The target is a DUF357 domain-containing protein.

Target sequence: MNQRERIEKDLTMFEERLEKIDLSRASKIVFIAVAMAKQYHSDAKYYLEKKDYFTAFGCINYAHGLLDAHLKIKNKKEKKKKG

Starting antibody Fv: VH: QVQLQQSGPEVVKPGASVKMSCKASGYTFTDYLMHWVRQKPGQGLDWIGYINASSGYTDYDEKFKGKATLTSDTSTSTAYMELSSLRSEDTAVYYCARSLFPYSPSAILQYWGQGTLVTVSS VL: DIVMTQSPDSLAVSLGERVTMNCKSSQSLYNSKLGVDYLAWYQQKPGQSPKLLIYWTFIRASGVPDRFSGSGSGTDFTLTISSVQAEDVAVYYCQQTHYTGTFGGGTKLEIK

In silico complex, binder last:
Amino acid sequence: MNQRERIEKDLTMFEERLEKIDLSRASKIVFIAVAMAKQYHSDAKYYLEKKDYFTAFGCINYAHGLLDAHLKIKNKKEKKKKG
Amino acid sequence: QVQLQQSGPEVVKPGASVKMSCKASGYTFTDYLMHWVRQKPGQGLDWIGYINASSGYTDYDEKFKGKATLTSDTSTSTAYMELSSLRSEDTAVYYCARSLFPYSPSAILQYWGQGTLVTVSS
Amino acid sequence: DIVMTQSPDSLAVSLGERVTMNCKSSQSLYNSKLGVDYLAWYQQKPGQSPKLLIYWTFIRASGVPDRFSGSGSGTDFTLTISSVQAEDVAVYYCQQTHYTGTFGGGTKLEIK
């Protein structure tokens, strides 16, 4: 898998992950973090079209990282609430 | 504390070139894009373009291609803009401004320099 | 090319009044796949550099007072100042941020 193909896969994966997130009751902090993730996804696409693969890859990984952090915090709060 | 210190005012004749500077401090210079914005006397804001300090990549608004050249020196944390073939309508204040988010080319401009006045007169 | 049009060109209000000013883009700033509008607002006080007030339509930048709020979507956006104070005398600019940074023409706010 070349650099472009890897980045395109990560872009698609981000979109699929985002579709599964319910923001209708998201806190302001969660909404901002997800908006940041969306911005970096768009930035990765921008850099991909410019053939700046290093920066594009950094951006899309950062976008995924923001989603990962949010999901981990949400799961911890939900576990604590049930316990 | 993020600071953008711009070079002093320039008075030049038509046809000349000018190179101005924007020295950054208080953050990692290579993590952010530096944008440039023009404001003619009594008028609004015109986006000129940006430079990615880490890669050297630039992008310009179409009307500034061939007029503005953006460079940077990472060893001094300084961004530069050179304006060529100056005419009286290029008289303006020129701002450098740093993007809000690292690496992002989105033109959300959180920190601004004080501006450099360029006056083009015969 | 995206054109950003602001209205009114100027307005004068009394201290404590609610102020609304408008920004219209020639193309939608809404990314339907991501659900984000790429719109920012700036304040420029006389003799000063511009200051970021709002980004992504309604997110206040750090240190911006609660009386400033943004709204809108797609092509139509609004900046509201809930209770105008003397220090709010400025020109206000909207800007599309994706990725050419195009600014509107500005709305000048004065106190009667």

All structures and changes in binding described here are computed, not measured.

## Mutant 1: L:Val36Met

As a result of L:Val36Met, predicted affinity increases. (H: and L: mark the antibody's heavy and light chains, each numbered sequentially; target residues have no prefix.) This CDR-L1 residue lies against Lys38 before and after, while L:Tyr38 loses its packing with Gln39. The longer, flexible methionine may fit the lysine's aliphatic stem better. The mutation joins the parent sequence, the best design so far.

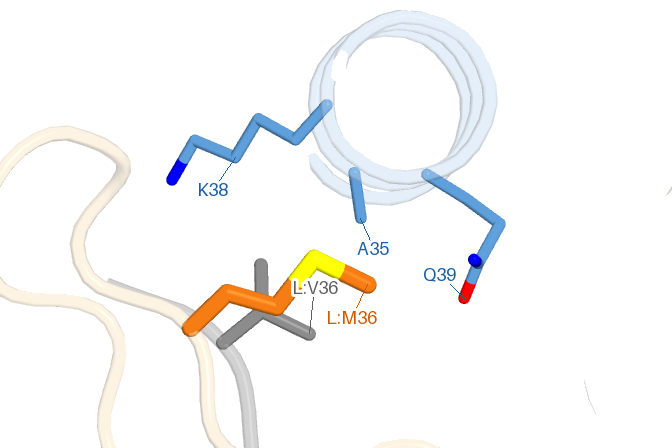
L:Val36Met, with the old side chain gray, the new one orange, and target residues Ala35, Lys38 and Gln39 blue. Only one of the repeated predictions is pictured each time, with dashes for its possible hydrogen bonds; a bond that most other predictions lack is treated as absent in the text.

## Mutant 2: H:Tyr103Val

Compared with the parent sequence, the binder carrying H:Tyr103Val shows a gain in predicted affinity. This CDR-H3 position hydrogen-bonds to Tyr47 through its backbone, so the bond survives the loss of the ring. The contacts do not explain the gain, though a compact, β-branched residue might suit the loop's conformation. The valine is carried forward.

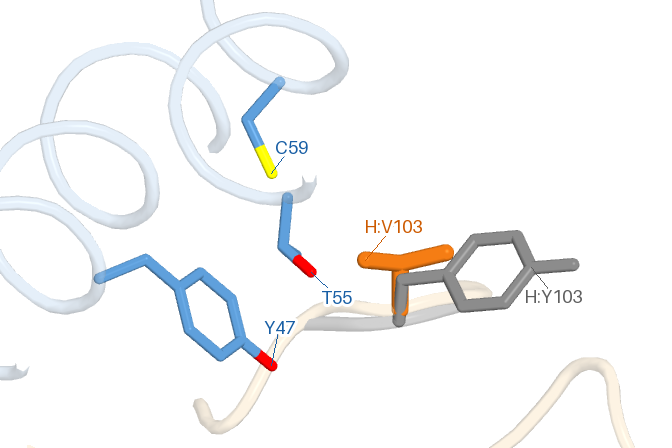
H:Tyr103Val with target residues Tyr47, Thr55 and Cys59.

## Mutant 3: L:Lys33Tyr

For L:Lys33Tyr, the prediction is a steep decline from the parent sequence. The CDR-L1 lysine only grazes Glu15 and Leu18, whereas tyrosine lies against Leu18, Lys38 and His41, hydrogen-bonding to His41 and, through its backbone, to Lys38. However, L:Leu34 loses its Phe14 contact and its own backbone bond to Lys38, and the salt bridge from H:Asp59 to Lys50 breaks. The ring seems to win its contacts by displacing better ones, and the lysine stays.

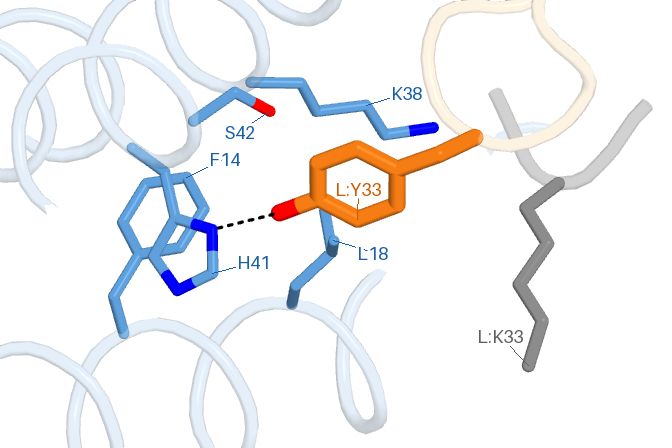
L:Lys33Tyr with target residues Phe14, Leu18, Lys38 and His41, the old binder superposed on the new pose.

## Mutant 4: H:Leu33Phe and L:Tyr38Arg

With H:Leu33Phe and L:Tyr38Arg together, predicted affinity falls sharply. In the parent sequence, H:Leu33 of CDR-H1 brushes Tyr47, and L:Tyr38 of CDR-L1 hydrogen-bonds to Ser42. The mutant cannot be placed reliably on the target, so there are no new contacts to interpret and neither mutation can be singled out. Both are dropped.

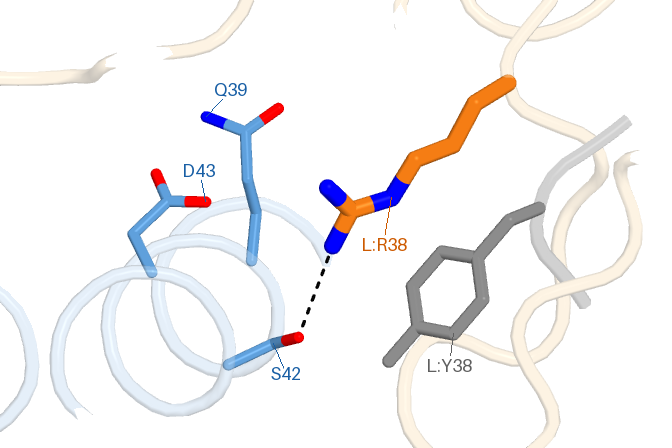
L:Tyr38Arg with target residues Gln39, Ser42 and Asp43.

## Mutant 5: L:Leu34Val

Relative to the parent sequence, the L:Leu34Val mutant shows a large loss of computed affinity. The CDR-L1 leucine reaches Phe14, Lys38 and His41 and makes a backbone hydrogen bond to Lys38. Valine instead sits against Ala35, Lys38 and Gln39 without that bond, and the hydrogen bonds from L:Tyr38 to Ser42 and L:Trp56 to Gln39 also go. It is probably too short for the leucine's niche, so the loop settles elsewhere. Leucine is retained.

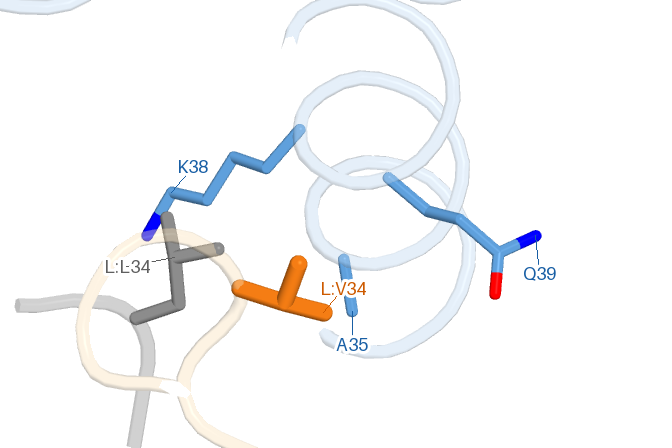
L:Leu34Val with target residues Ala35, Lys38 and Gln39, the old binder superposed on the new pose.

## Mutant 6: L:Tyr99Ile

The affinity prediction for L:Tyr99Ile is far below that of the parent sequence. The CDR-L3 tyrosine hydrogen-bonds to the backbone of Ser42 and Asp43 and to the Asp43 side chain, while resting against Asp43 and Tyr46. Isoleucine keeps only the Tyr46 contact. Hydrophobic bulk apparently cannot replace a ring that also delivers a hydroxyl to the target helix, and the mutation is discarded.

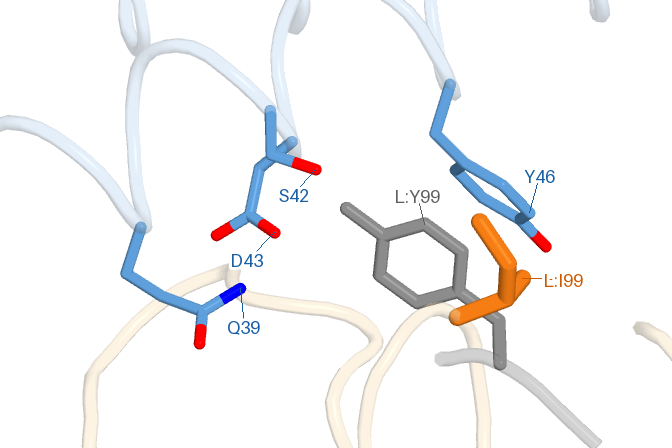
L:Tyr99Ile with target residues Gln39, Ser42, Asp43 and Tyr46.

## Mutant 7: H:Tyr57Leu and H:Phe101Met

As a result of H:Tyr57Leu and H:Phe101Met, modelled affinity rises. In CDR-H2, the tyrosine's packing against Lys50 gives way to glancing leucine contacts with Tyr47 and Lys50. In CDR-H3, phenylalanine meets only Met36, while methionine also reaches Gln39 and Tyr40. Elsewhere, L:Gly35 gains a backbone hydrogen bond to Lys38, and L:Ile59 meets Phe31. A flexible chain may follow the helix surface better than a rigid ring, but the gain belongs to the pair. Both enter the parent sequence.

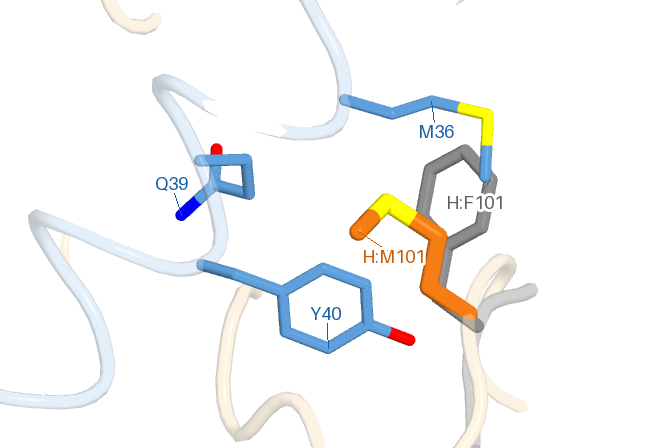
H:Phe101Met with target residues Met36, Gln39 and Tyr40.

## Mutant 8: H:Asn52Tyr

Compared with the parent sequence, the binder carrying H:Asn52Tyr shows essentially no change in predicted affinity. The CDR-H2 asparagine skims Tyr47, and tyrosine does little more, lightly touching Tyr47 and Thr55. H:Leu57 settles closer to Tyr47 and Lys50, without evident benefit. There appears to be room for a ring here but little for it to grip, so asparagine stays.

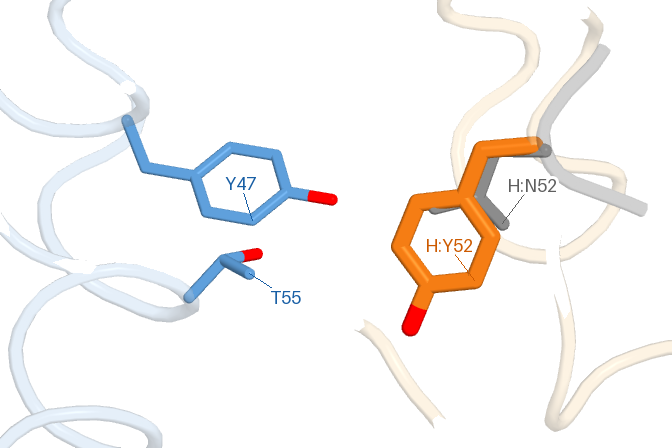
H:Asn52Tyr with target residues Tyr47 and Thr55.

## Mutant 9: H:Ser104Arg

For H:Ser104Arg, the computed result is a large drop from the parent sequence. The CDR-H3 serine hydrogen-bonds to Asp43. Arginine forms a salt bridge there, hydrogen-bonds to Gln39 and lies across Gln39 and Tyr40, exactly the residues that H:Met101 now loses. The long side chain probably competes with its neighbour for the same surface, a cost that charge pairing does not repay. Serine is kept.

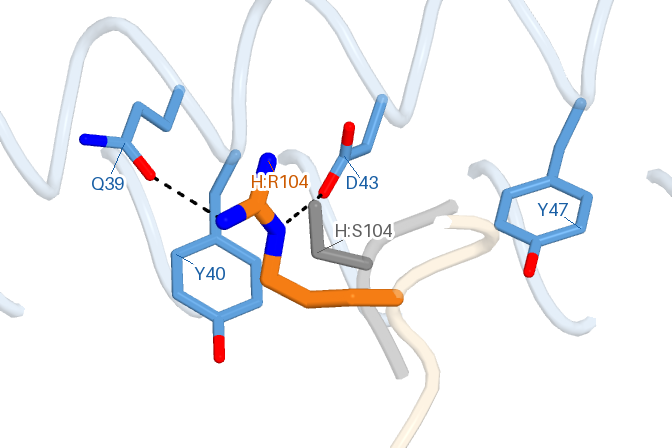
H:Ser104Arg with target residues Gln39, Tyr40, Asp43 and Tyr47.

## Mutant 10: L:Leu34Val

When L:Leu34Val is made again, now alongside H:Leu57 and H:Met101, predicted affinity decreases. Valine gives up Phe14, Leu18, His41 and the backbone bond to Lys38, and again lies against Ala35, Lys38 and Gln39. Its neighbours L:Gly35 and L:Met36 also lose their hold on Lys38. The same shift in a different background supports the idea that leucine's reach matters, and leucine remains.

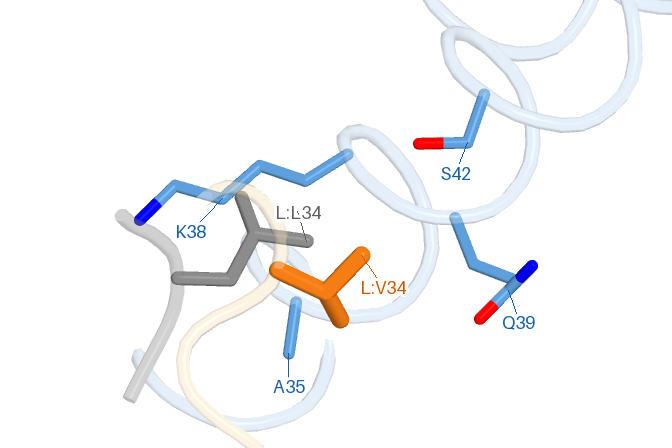
L:Leu34Val with target residues Ala35, Lys38, Gln39 and Ser42, the old binder superposed on the new pose.

## Mutant 11: H:Leu57Asp

Against the parent sequence, the H:Leu57Asp mutant shows about the same expected affinity. Leucine is only marginally in touch with Tyr47 and Lys50, and aspartate makes no lasting contact, even with the oppositely charged lysine. The hydrogen bond from L:His98 to Ser42 also disappears. This CDR-H2 position seems peripheral, and the mutation is not adopted.

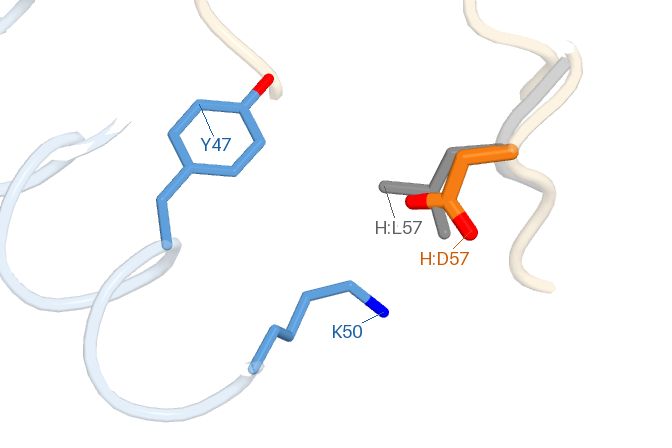
H:Leu57Asp with target residues Tyr47 and Lys50.

## Mutant 12: H:Leu57Val and L:Tyr99Arg

The prediction for H:Leu57Val with L:Tyr99Arg is a decline from the parent sequence. The valine finds no stable partner. Arginine keeps the Tyr46 contact and adds a salt bridge to Glu49, but forfeits the tyrosine's hydrogen bonds to Ser42 and Asp43. The earlier single mutants make loss of the tyrosine the likelier cause, although this pair does not separate the effects. Neither mutation is kept.

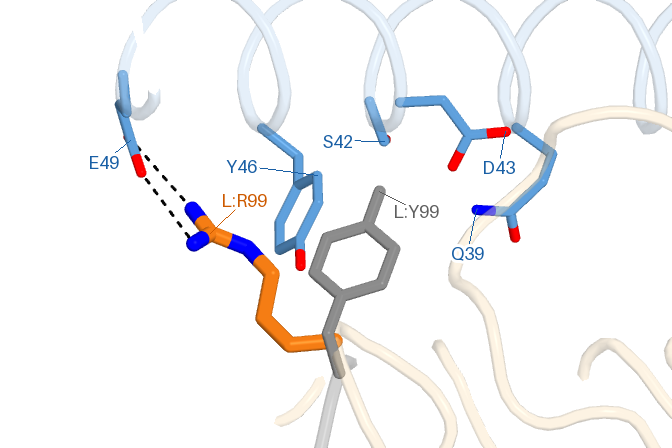
L:Tyr99Arg with target residues Ser42, Asp43, Tyr46 and Glu49.

## Mutant 13: H:Pro102Lys and L:Met36Arg

As a result of H:Pro102Lys and L:Met36Arg, computed affinity decreases. Lysine preserves the proline's backbone hydrogen bond to Tyr40, while arginine trades the methionine's packing against Ala35 and Lys38 for a hydrogen bond to the Ala35 backbone. Removing proline may loosen CDR-H3, and a positive charge near Lys38 may be unwelcome. Either could account for the loss, and both mutations are dropped.

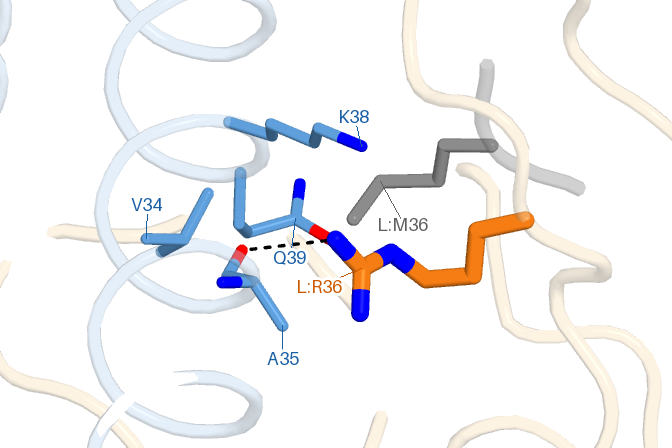
L:Met36Arg with target residues Val34, Ala35, Lys38 and Gln39.

## Mutant 14: H:Pro105Ser and H:Ser106Tyr

Compared with the parent sequence, the binder carrying H:Pro105Ser and H:Ser106Tyr shows a large loss of predicted affinity. The CDR-H3 proline nestles among Asp43, Tyr46 and Tyr47. Its serine replacement hydrogen-bonds to Asp43 but packs only against Tyr46, and H:Tyr106 simply inherits the contact with Gln39. Meanwhile, L:Leu34 loses Phe14 and its backbone bond to Lys38. Lost rigidity, added bulk or both may shift the Fv, and the pair is set aside.

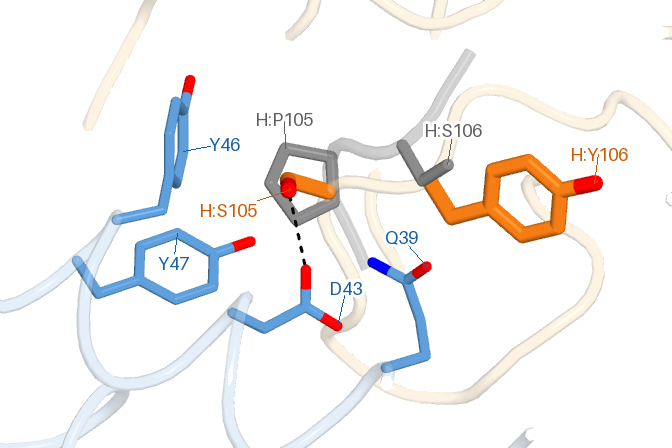
H:Pro105Ser and H:Ser106Tyr with target residues Gln39, Asp43, Tyr46 and Tyr47.

## Mutant 15: H:Ser106Arg

For H:Ser106Arg, modelled affinity lies far below that of the parent sequence. Arginine retains the serine's contact with Gln39 and adds a hydrogen bond to Ser42 and a salt bridge to Asp43. Yet H:Met101 comes away from Met36, Gln39 and Tyr40. As with H:Ser104Arg, a large residue in this stretch of CDR-H3 seems to crowd out existing packing. The serine stays.

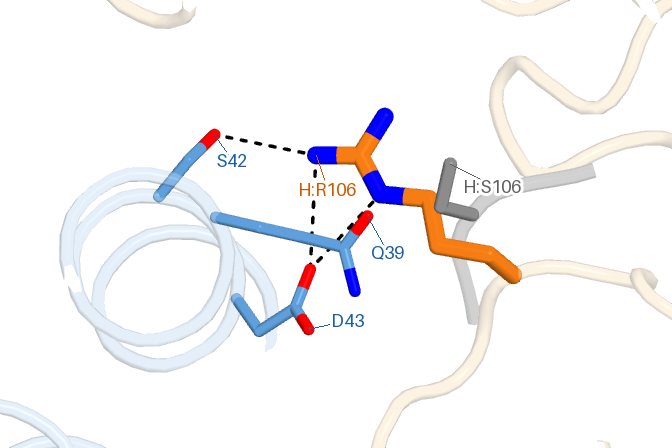
H:Ser106Arg with target residues Gln39, Ser42 and Asp43.

## Mutant 16: L:Tyr38Leu and L:Phe58Leu

With L:Tyr38Leu and L:Phe58Leu, predicted affinity falls. The tyrosine touches and hydrogen-bonds to Ser42, and the CDR-L2 phenylalanine rests against Phe31, but neither leucine holds on to the target. L:Leu34 also loses Phe14 and its backbone bond to Lys38. The leucines probably lack the reach of the rings, though their separate costs are unknown. Neither is carried forward.

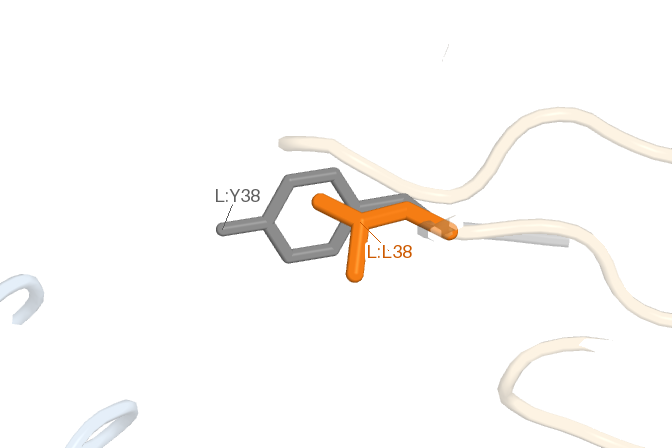
L:Tyr38Leu, the old binder superposed on the new pose, with no target residue near enough to draw.

## Mutant 17: L:His98Ser

Relative to the parent sequence, the L:His98Ser mutant shows a loss of computed affinity. The CDR-L3 histidine hydrogen-bonds to Ser42, whereas the shorter serine makes no persistent contact. L:Tyr38 stops packing against Ser42, L:Met36 swaps Ala35 for Gln39, and L:Tyr99 gains a hydrogen bond to Gln39. Because the histidine's bond also vanishes in H:Leu57Asp at no clear cost, the altered packing may matter more than the bond itself. Histidine is retained.

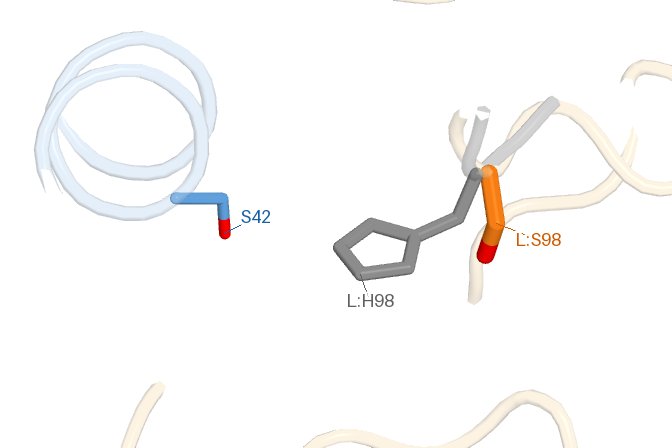
L:His98Ser with target residue Ser42.

## The resulting design

The best design is mutant 7, which combines L:Val36Met, H:Tyr103Val, H:Tyr57Leu and H:Phe101Met. It is predicted to bind far better than the starting Fv, and its interface is modelled with confidence.

Final sequence: VH: QVQLQQSGPEVVKPGASVKMSCKASGYTFTDYLMHWVRQKPGQGLDWIGYINASSGLTDYDEKFKGKATLTSDTSTSTAYMELSSLRSEDTAVYYCARSLMPVSPSAILQYWGQGTLVTVSS VL: DIVMTQSPDSLAVSLGERVTMNCKSSQSLYNSKLGMDYLAWYQQKPGQSPKLLIYWTFIRASGVPDRFSGSGSGTDFTLTISSVQAEDVAVYYCQQTHYTGTFGGGTKLEIK

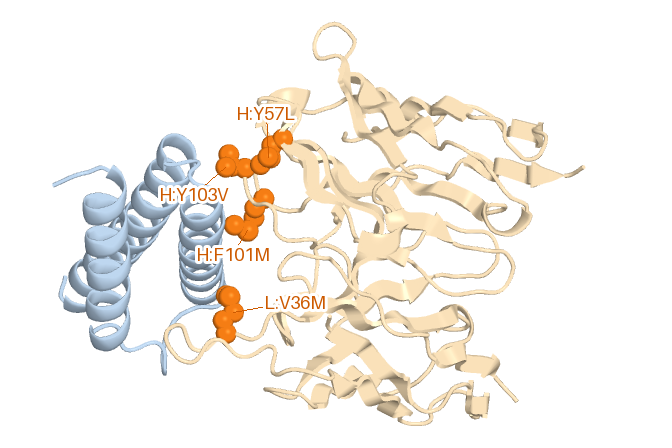
The final complex, with the target pale blue, the binder pale orange and the side chains that differ from the start as orange spheres.

## What this target wants from a binder

The predictions favor a binder that follows the helical face from Phe31 to Tyr47, with uncharged hydrogen-bonding groups at its polar centre. Ser42 and Asp43 are served by the ring and hydroxyl of L:Tyr99, supported by L:His98, L:Tyr38 and H:Ser104. Small side chains are preferred at H:104 and H:106, where arginine is heavily penalized despite pairing with Asp43.

Around that centre, they favor hydrophobic side chains with enough reach: leucine at L:34 for Phe14, Leu18 and His41, and methionine at L:36 along Ala35 and Lys38. Valine is preferred to tyrosine at H:103, where the backbone supplies the hydrogen bond. The best model also places H:Met101 and L:Trp56 over Met36 and Gln39, H:Pro105 and H:Tyr50 against Tyr46, and L:Phe58 against Phe31, though no mutant isolates their contributions. H:52 and H:57 appear more tolerant.

The predictions argue against shortening L:Leu34 or L:His98, replacing L:Tyr99, or putting a tyrosine at L:33. On this surface, a new salt bridge or hydrogen bond is not expected to help if it displaces packing already in place.